Target, AGC-kinase C-terminal domain-containing protein: MIGPTGAVRVMVATKPVDFRKGAEGLAALVRETIRADPFDGAIYVFRAKRADRIKLVYWDGTGVCLFAKRLEDGEFRWPKIEDGTMRLSATQFSALLEGLDWKRVHTKETPAPALPG

Starting minibinder: NPLPREDRPLYSRPAREDGRPVYQIYLKKDAPEDLQRFIRFFARRVPGARVYEDPSGKHTVIALPEPQ

Co-folded model of the target and the binder:
């Protein structure tokens, strides 16, 4: 059971990977590239070089699971920041998975003003 | 050409439930098994998510609460 608000972890790897890998190959990338435990219950999301493909792996308590999708039209809106991983909220991830602009489904709250009191 | 949104195995939209903003995910009952398995895993791990059947009976709806 995952705890209260924000418990689900969706981690998006920013570098494209070879999608000929299966579930076990992608789990190995979680260890090697993200430096995380693929059995920790988080959802690890990968992109191919072509931006219209997504794969994700997760451990469901009994095995390593894979889900894959190709958009019929358009491309997923991938994070463009540095190499590594980026955590998305559940709502952001849901929008990403449909190829929507996940940045626009973020919380209403903006960052605090730059000047300290 | 692409299926209409309601005929897709999965689609989502912003909505309001009981006056509160939510994000609804519609999962067709006949969606591929790997998609159903994933969405159920995901939904169980979102605090405050609610799961119910849409009026047509063709979808499982997962309503994700929006942050306050």
């Amino acid at each position: 059971m995952i705890g209260p608000t924000g418990a689900v972890r969706v981690m998006v790897a920013t570098k494209p990977v070879d999608f000929r890998k299966g579930a076990e190959g992608l789990a190995a990338l979680v260890r090697e590239t993200i430096r995380a435990d693929p059995f920790d219950g988080a959802i690890y999301v990968f992109r191919a070089k072509r931006a219209d493909r997504i794969k994700l792996v997760y451990w469901d308590g009994t095995g390593v699971c894979l889900f894959a999708k190709r958009l019929e039209d358009g491309e997923f809106r991938w994070p463009k920041i540095e190499d590594g991983t980026m955590r998305l909220s559940a709502t952001q991830f849901s929008a990403l998975l449909e190829g929507l602009d996940w940045k626009r489904v973020h919380t209403k709250e903006t960052p605090a003003p730059a000047l300290p009191g | 050409n692409p299926l209409p949104r309601e005929d897709r195995p999965l689609y989502s939209r912003p909505a309001r439930e009981d006056g509160r903003p939510v994000y609804q995910i519609y999962l067709k009952k006949d969606a591929p098994e790997d998609l159903q398995r994933f969405i159920r895993f995901f939904a169980r791990r979102v605090p405050g998510a609610r799961v119910y059947e849409d009026p047509s009976g063709k979808h499982t709806v997962i309503a994700l609460p929006e942050p306050q």

All structures and outcomes here are computed predictions, and none has been tested by experiment.

## Ser12→His

Problem: Ser12, in the binder's first strand, hydrogen-bonds to target Glu98 through both backbone and side chain. What does Ser12→His do?

Solution: The mutant scores below the starting design, which remains the current lead. It cannot be placed reliably on the target, so its contacts are unknown. A bulky ring may be a poor substitute for the small hydroxyl.

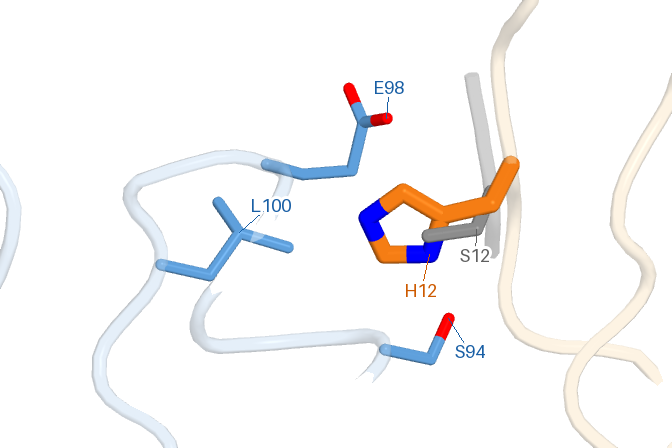
Ser12→His, with the old side chain gray, the new one orange, and target Ser94, Glu98 and Leu100 blue. Throughout, dashed lines are the polar contacts of just the one model drawn; only those that persist from model to model count as bonds in the text.

## Phe41→Asp

Problem: Phe41, in the binder's first helix, rests against target Ile43, Tyr58 and Asp60. How does Phe41→Asp fare?

Solution: The change is predicted to diminish binding greatly and is dropped. No dependable bound structure emerges, but aspartate probably both removes nonpolar packing and brings a like charge near target Asp60.

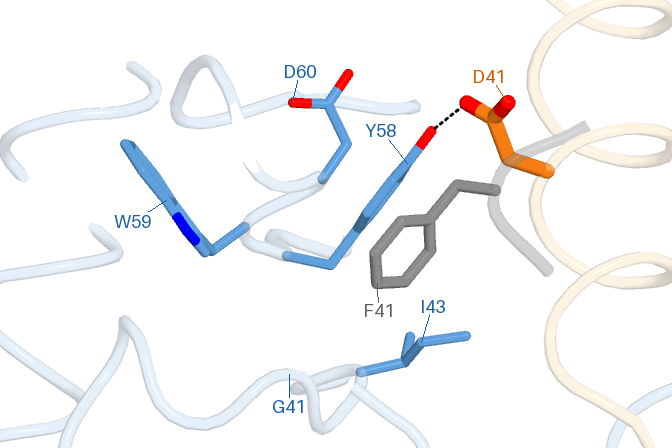
Phe41→Asp beside target Ile43, Tyr58 and Asp60.

## Phe38→Leu

Problem: On the same helix, binder Phe38 sits among target Ile43, Leu56, Tyr58, Phe67 and Phe93. What follows from Phe38→Leu?

Solution: This mutant is expected to be a stronger binder and becomes the current lead. Leucine gives up target Ile43, keeps the other partners, reaches Leu97 and forms a backbone hydrogen bond to Tyr58. Elsewhere, binder Pro67 meets target Lys108, while binder Tyr23 leaves target Ser94. The smaller, branched side chain may settle more easily into this hydrophobic patch.

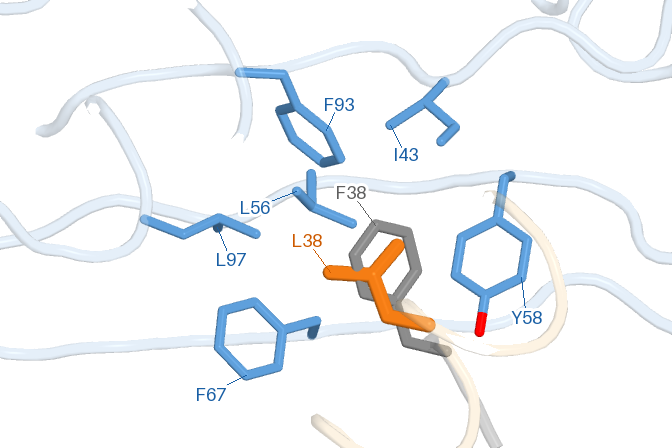
Phe38→Leu among target Ile43, Leu56, Tyr58, Phe67, Phe93 and Leu97.

## Phe41→Leu

Problem: The ring of binder Phe41 lies against target Ile43, Tyr58 and Asp60. What is the effect of Phe41→Leu?

Solution: It scores far below the current lead, so Phe41 stays. Leucine retains target Tyr58 and Asp60, but neither it nor binder Phe42 now reaches target Ile43. Binder Leu38 loses its hydrogen bond to target Tyr58, although binder Arg45 gains one to the backbone of target Gly41. Hydrophobicity alone seems insufficient without the ring's breadth.

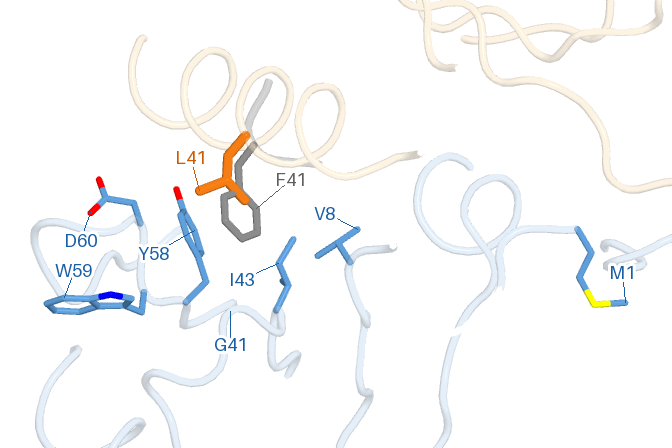
Phe41→Leu near target Gly41, Ile43, Tyr58 and Asp60.

## Ser12→Lys

Problem: In the current lead, binder Ser12 hydrogen-bonds to target Ser94 and Glu98. How does Ser12→Lys compare?

Solution: A much weaker binder is expected, and serine is retained. Lysine leans on target Ser94 and Ala95 and preserves the backbone bond to Glu98, but the side-chain hydrogen bonds vanish. No salt bridge replaces them, suggesting that geometry matters more here than opposite charge.

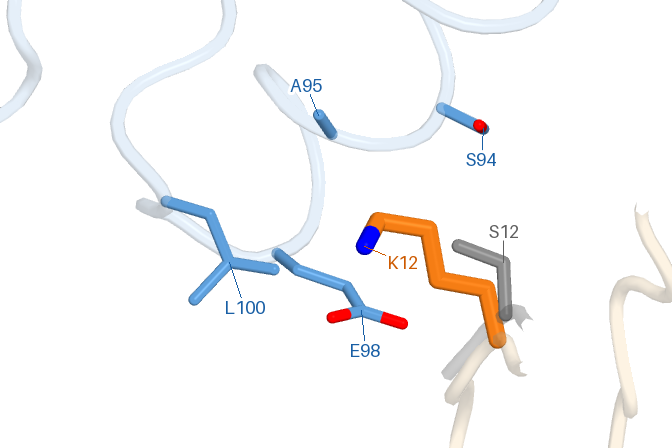
Ser12→Lys beside target Ser94, Ala95 and Glu98.

## Leu38→Met

Problem: Binder Leu38 nestles against target Leu56, Tyr58, Phe67, Phe93 and Leu97. What happens with Leu38→Met?

Solution: The change is predicted to diminish binding and is set aside. Methionine touches the same residues, but the backbone hydrogen bond to target Tyr58 disappears. Its flexible, unbranched chain may fit less snugly than leucine.

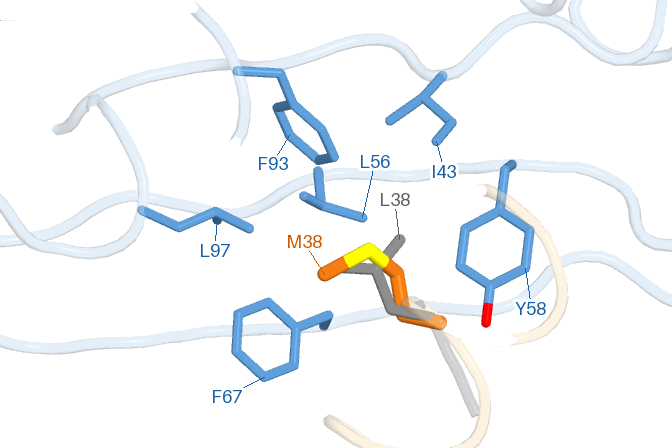
Leu38→Met among target Leu56, Tyr58, Phe67, Phe93 and Leu97.

## Pro47→Tyr

Problem: Pro47, in a binder loop, contacts target Gly6 and Ala7. Where does Pro47→Tyr leave the design?

Solution: It scores about level with the current lead, which keeps proline. Tyrosine only grazes target Pro4 and Thr5, and binder Leu64 parts from target Ala90. Proline's contacts probably contribute little.

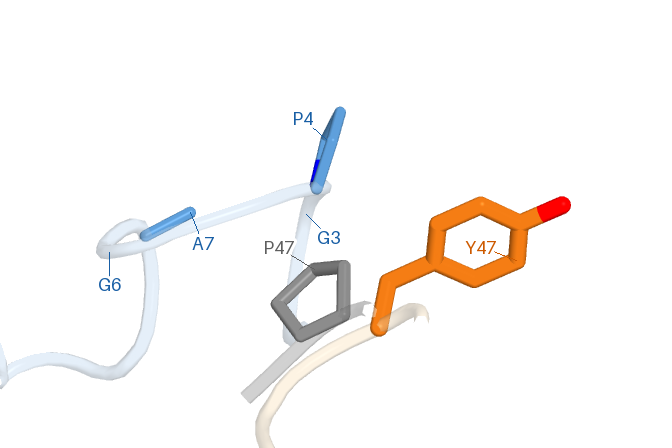
Pro47→Tyr near target Pro4, Gly6 and Ala7.

## Glu66→Leu

Problem: Glu66, in the loop near the binder's C-terminus, just brushes target Lys108. What does Glu66→Leu do?

Solution: This change is predicted to boost binding and joins Leu38 in the current lead. Leucine makes only glancing contact with target Thr91, and binder Pro67 leaves target Lys108. The contacts do not explain the gain.

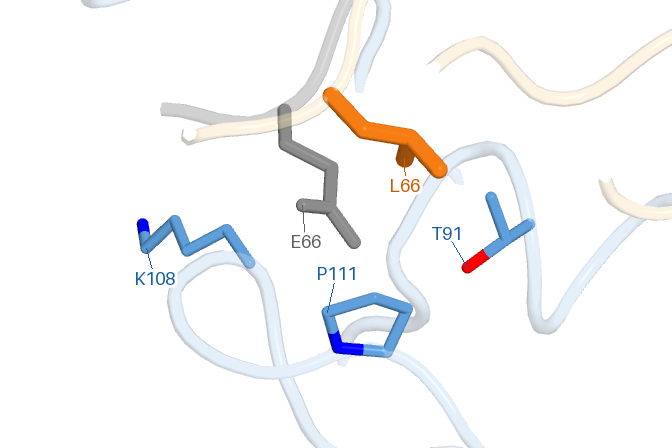
Glu66→Leu with target Thr91, Lys108 and Pro111.

## Arg13→Gln

Problem: Arg13, in the binder's first strand, has no lasting contact with the target. How does Arg13→Gln fare?

Solution: Predicted binding is essentially unchanged, and arginine stays. Glutamine finds no steady partner either, which likely explains why removing the charge matters so little.

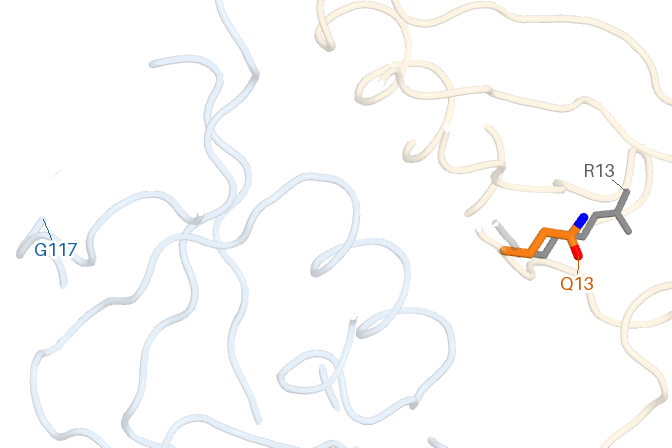
Arg13→Gln with target Gly117.

## Leu66→Arg

Problem: Binder Leu66 lightly touches target Thr91. What comes of Leu66→Arg?

Solution: The mutant scores below the current lead and is discarded. Yet arginine hydrogen-bonds to the backbone of target Lys108 and lies against Glu109, while binder Tyr23 regains target Ser94. These added contacts leave the decline unexplained. Since leucine also outscores glutamate, an uncharged side chain may suit this spot.

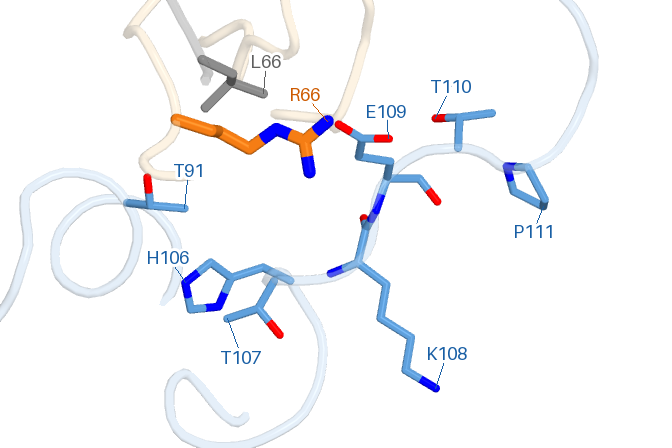
Leu66→Arg near target Thr91, Lys108 and Glu109.

## Ser12→Arg

Problem: Binder Ser12 bonds to target Ser94 and Glu98 through its hydroxyl, and to Glu98 through its backbone. What is the effect of Ser12→Arg?

Solution: The mutant is expected to be a weaker binder, so serine remains. Arginine rests on target Ser94 and Ala95 without those hydrogen bonds. Binder Arg8 gains a salt bridge to target Glu98, but binder Leu10 loses target Leu97. As with histidine and lysine, a larger residue apparently cannot reproduce serine's close polar fit.

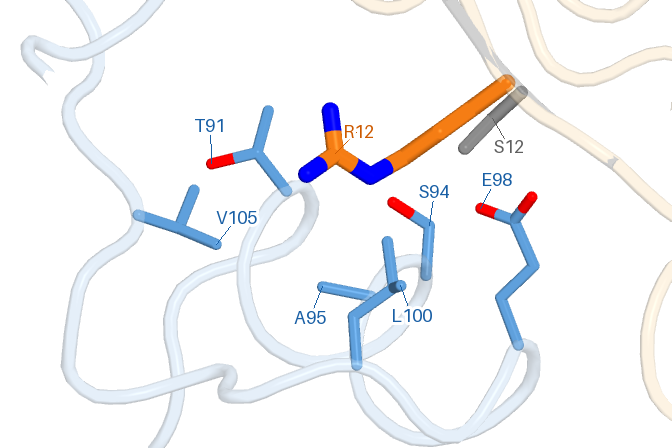
Ser12→Arg beside target Ser94, Ala95 and Glu98.

## Arg13→Tyr

Problem: Binder Arg13 lacks a steady partner on the target. How does Arg13→Tyr compare?

Solution: It scores about the same as the current lead and is not adopted. Tyrosine also makes no persistent contact, so this position probably lies outside the working interface.

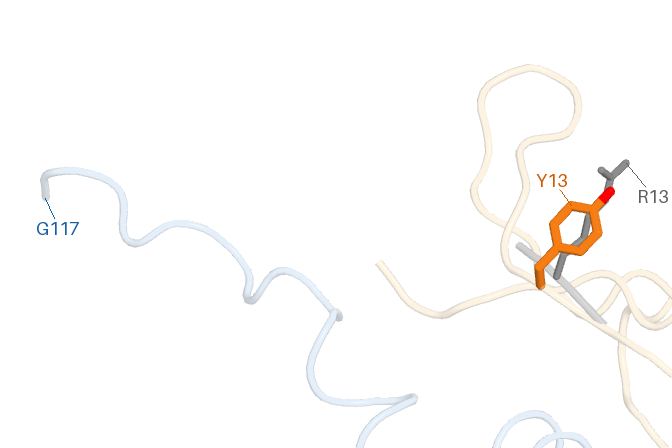
Arg13→Tyr with target Gly117.

## Phe42→Leu

Problem: Phe42, in the binder's first helix, presses against target Val8, Ile43, Ala90 and Phe93. What follows from Phe42→Leu?

Solution: The mutant scores above the current lead and replaces it. Leucine keeps target Val8, Ala90 and Phe93 but releases Ile43. Binder Tyr23 now reaches target Val105, and binder Leu64 and Leu66 settle on target Thr91, while binder Leu38 loses target Leu97. Less bulk may let the binder shift and engage these neighboring surfaces.

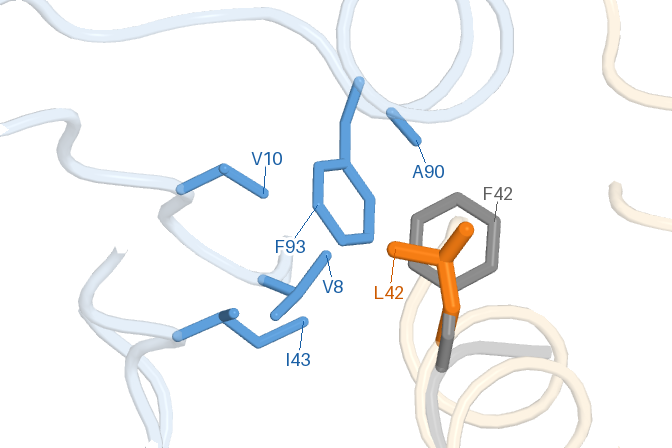
Phe42→Leu among target Val8, Ile43, Ala90 and Phe93.

## Leu38→Phe

Problem: With Leu42 now a helical turn away, binder Leu38 contacts target Leu56, Tyr58, Phe67 and Phe93. What does the reversal Leu38→Phe do?

Solution: Restoring the ring is predicted to diminish binding, so leucine stays. Phenylalanine gains target Ile43 but loses Phe67, and binder Leu42 separates from target Phe93. The backbone hydrogen bond to target Tyr58 survives, suggesting that leucine's advantage involves its shape and not that bond alone.

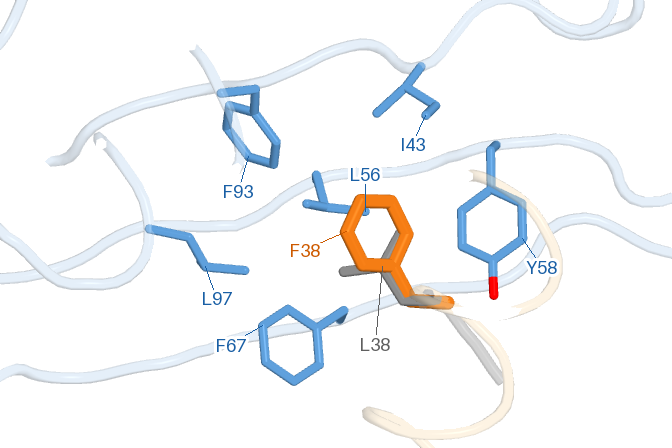
Leu38→Phe among target Ile43, Leu56, Tyr58, Phe67 and Phe93.

## Ile25→Leu

Problem: Ile25, in the binder's second strand, lies against target Ser94. What happens with Ile25→Leu?

Solution: Binding is expected to be about as strong as before, and isoleucine is kept. Leucine also meets target Ser94, though binder Leu10 loses target Leu97 and binder Leu64 loses target Thr91. Either isomer seems able to supply this modest contact.

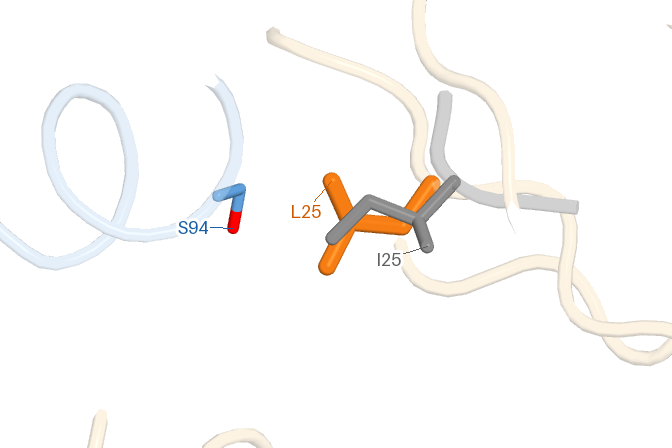
Ile25→Leu beside target Ser94.

## Val46→Tyr

Problem: Val46, in the loop after the binder's first helix, skims target Val8 and Ala90. How does Val46→Tyr fare?

Solution: It scores far below the current lead and is rejected. Its placement on the target is too uncertain to reveal contacts. The large ring may crowd a space that accommodates valine, or disturb the binder's own loop.

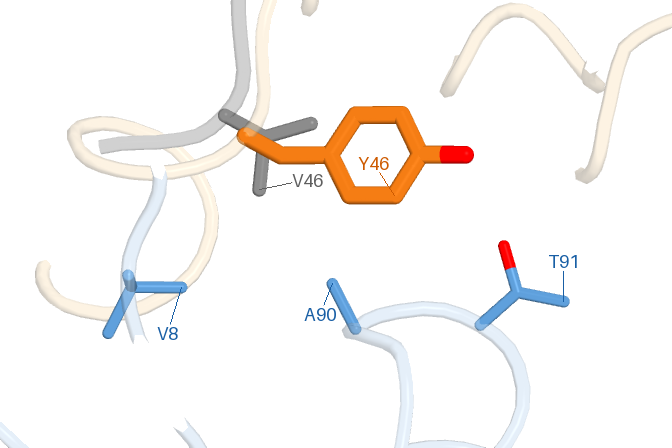
Val46→Tyr laid onto the earlier design's pose, with target Val8, Ala90 and Thr91.

## What this target wants

The best design carries Phe38→Leu/Phe42→Leu/Glu66→Leu. It scores far above the starting design, and its interface is predicted with confidence.

Final sequence: NPLPREDRPLYSRPAREDGRPVYQIYLKKDAPEDLQRLIRFLARRVPGARVYEDPSGKHTVIALPLPQ

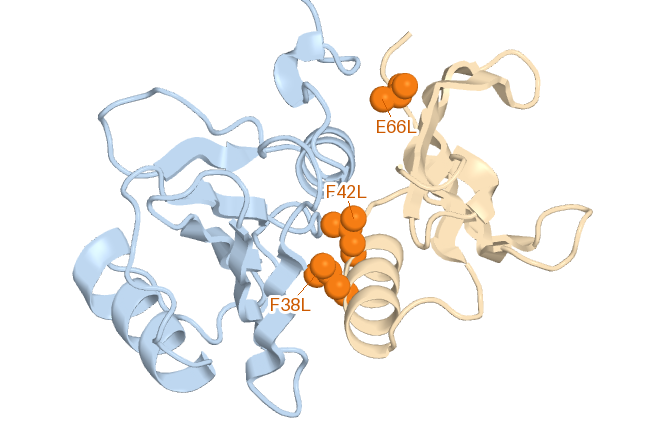
The final complex, with the target pale blue, the binder pale orange and the side chains that differ from the start as orange spheres.

The predictions favor a binder helix whose hydrophobic side chains are sized to their sites. Leucine suits position 38, against target Leu56, Tyr58, Phe67 and Phe93, and position 42, against target Val8, Ala90 and Phe93. Position 41 instead favors phenylalanine, whose ring spans target Ile43, Tyr58 and Asp60. Binder Arg45 adds a backbone hydrogen bond to target Val8, though no mutant tests its importance.

Beyond the helix, the predictions favor serine at binder position 12, hydrogen-bonded to target Glu98, and leucine at 66, beside target Thr91. Binder positions 13, 25 and 47 tolerate the changes tried. The choices to avoid are large side chains at 12, phenylalanine or methionine at 38, aspartate or leucine at 41, phenylalanine at 42, tyrosine at 46, and charged residues at 66.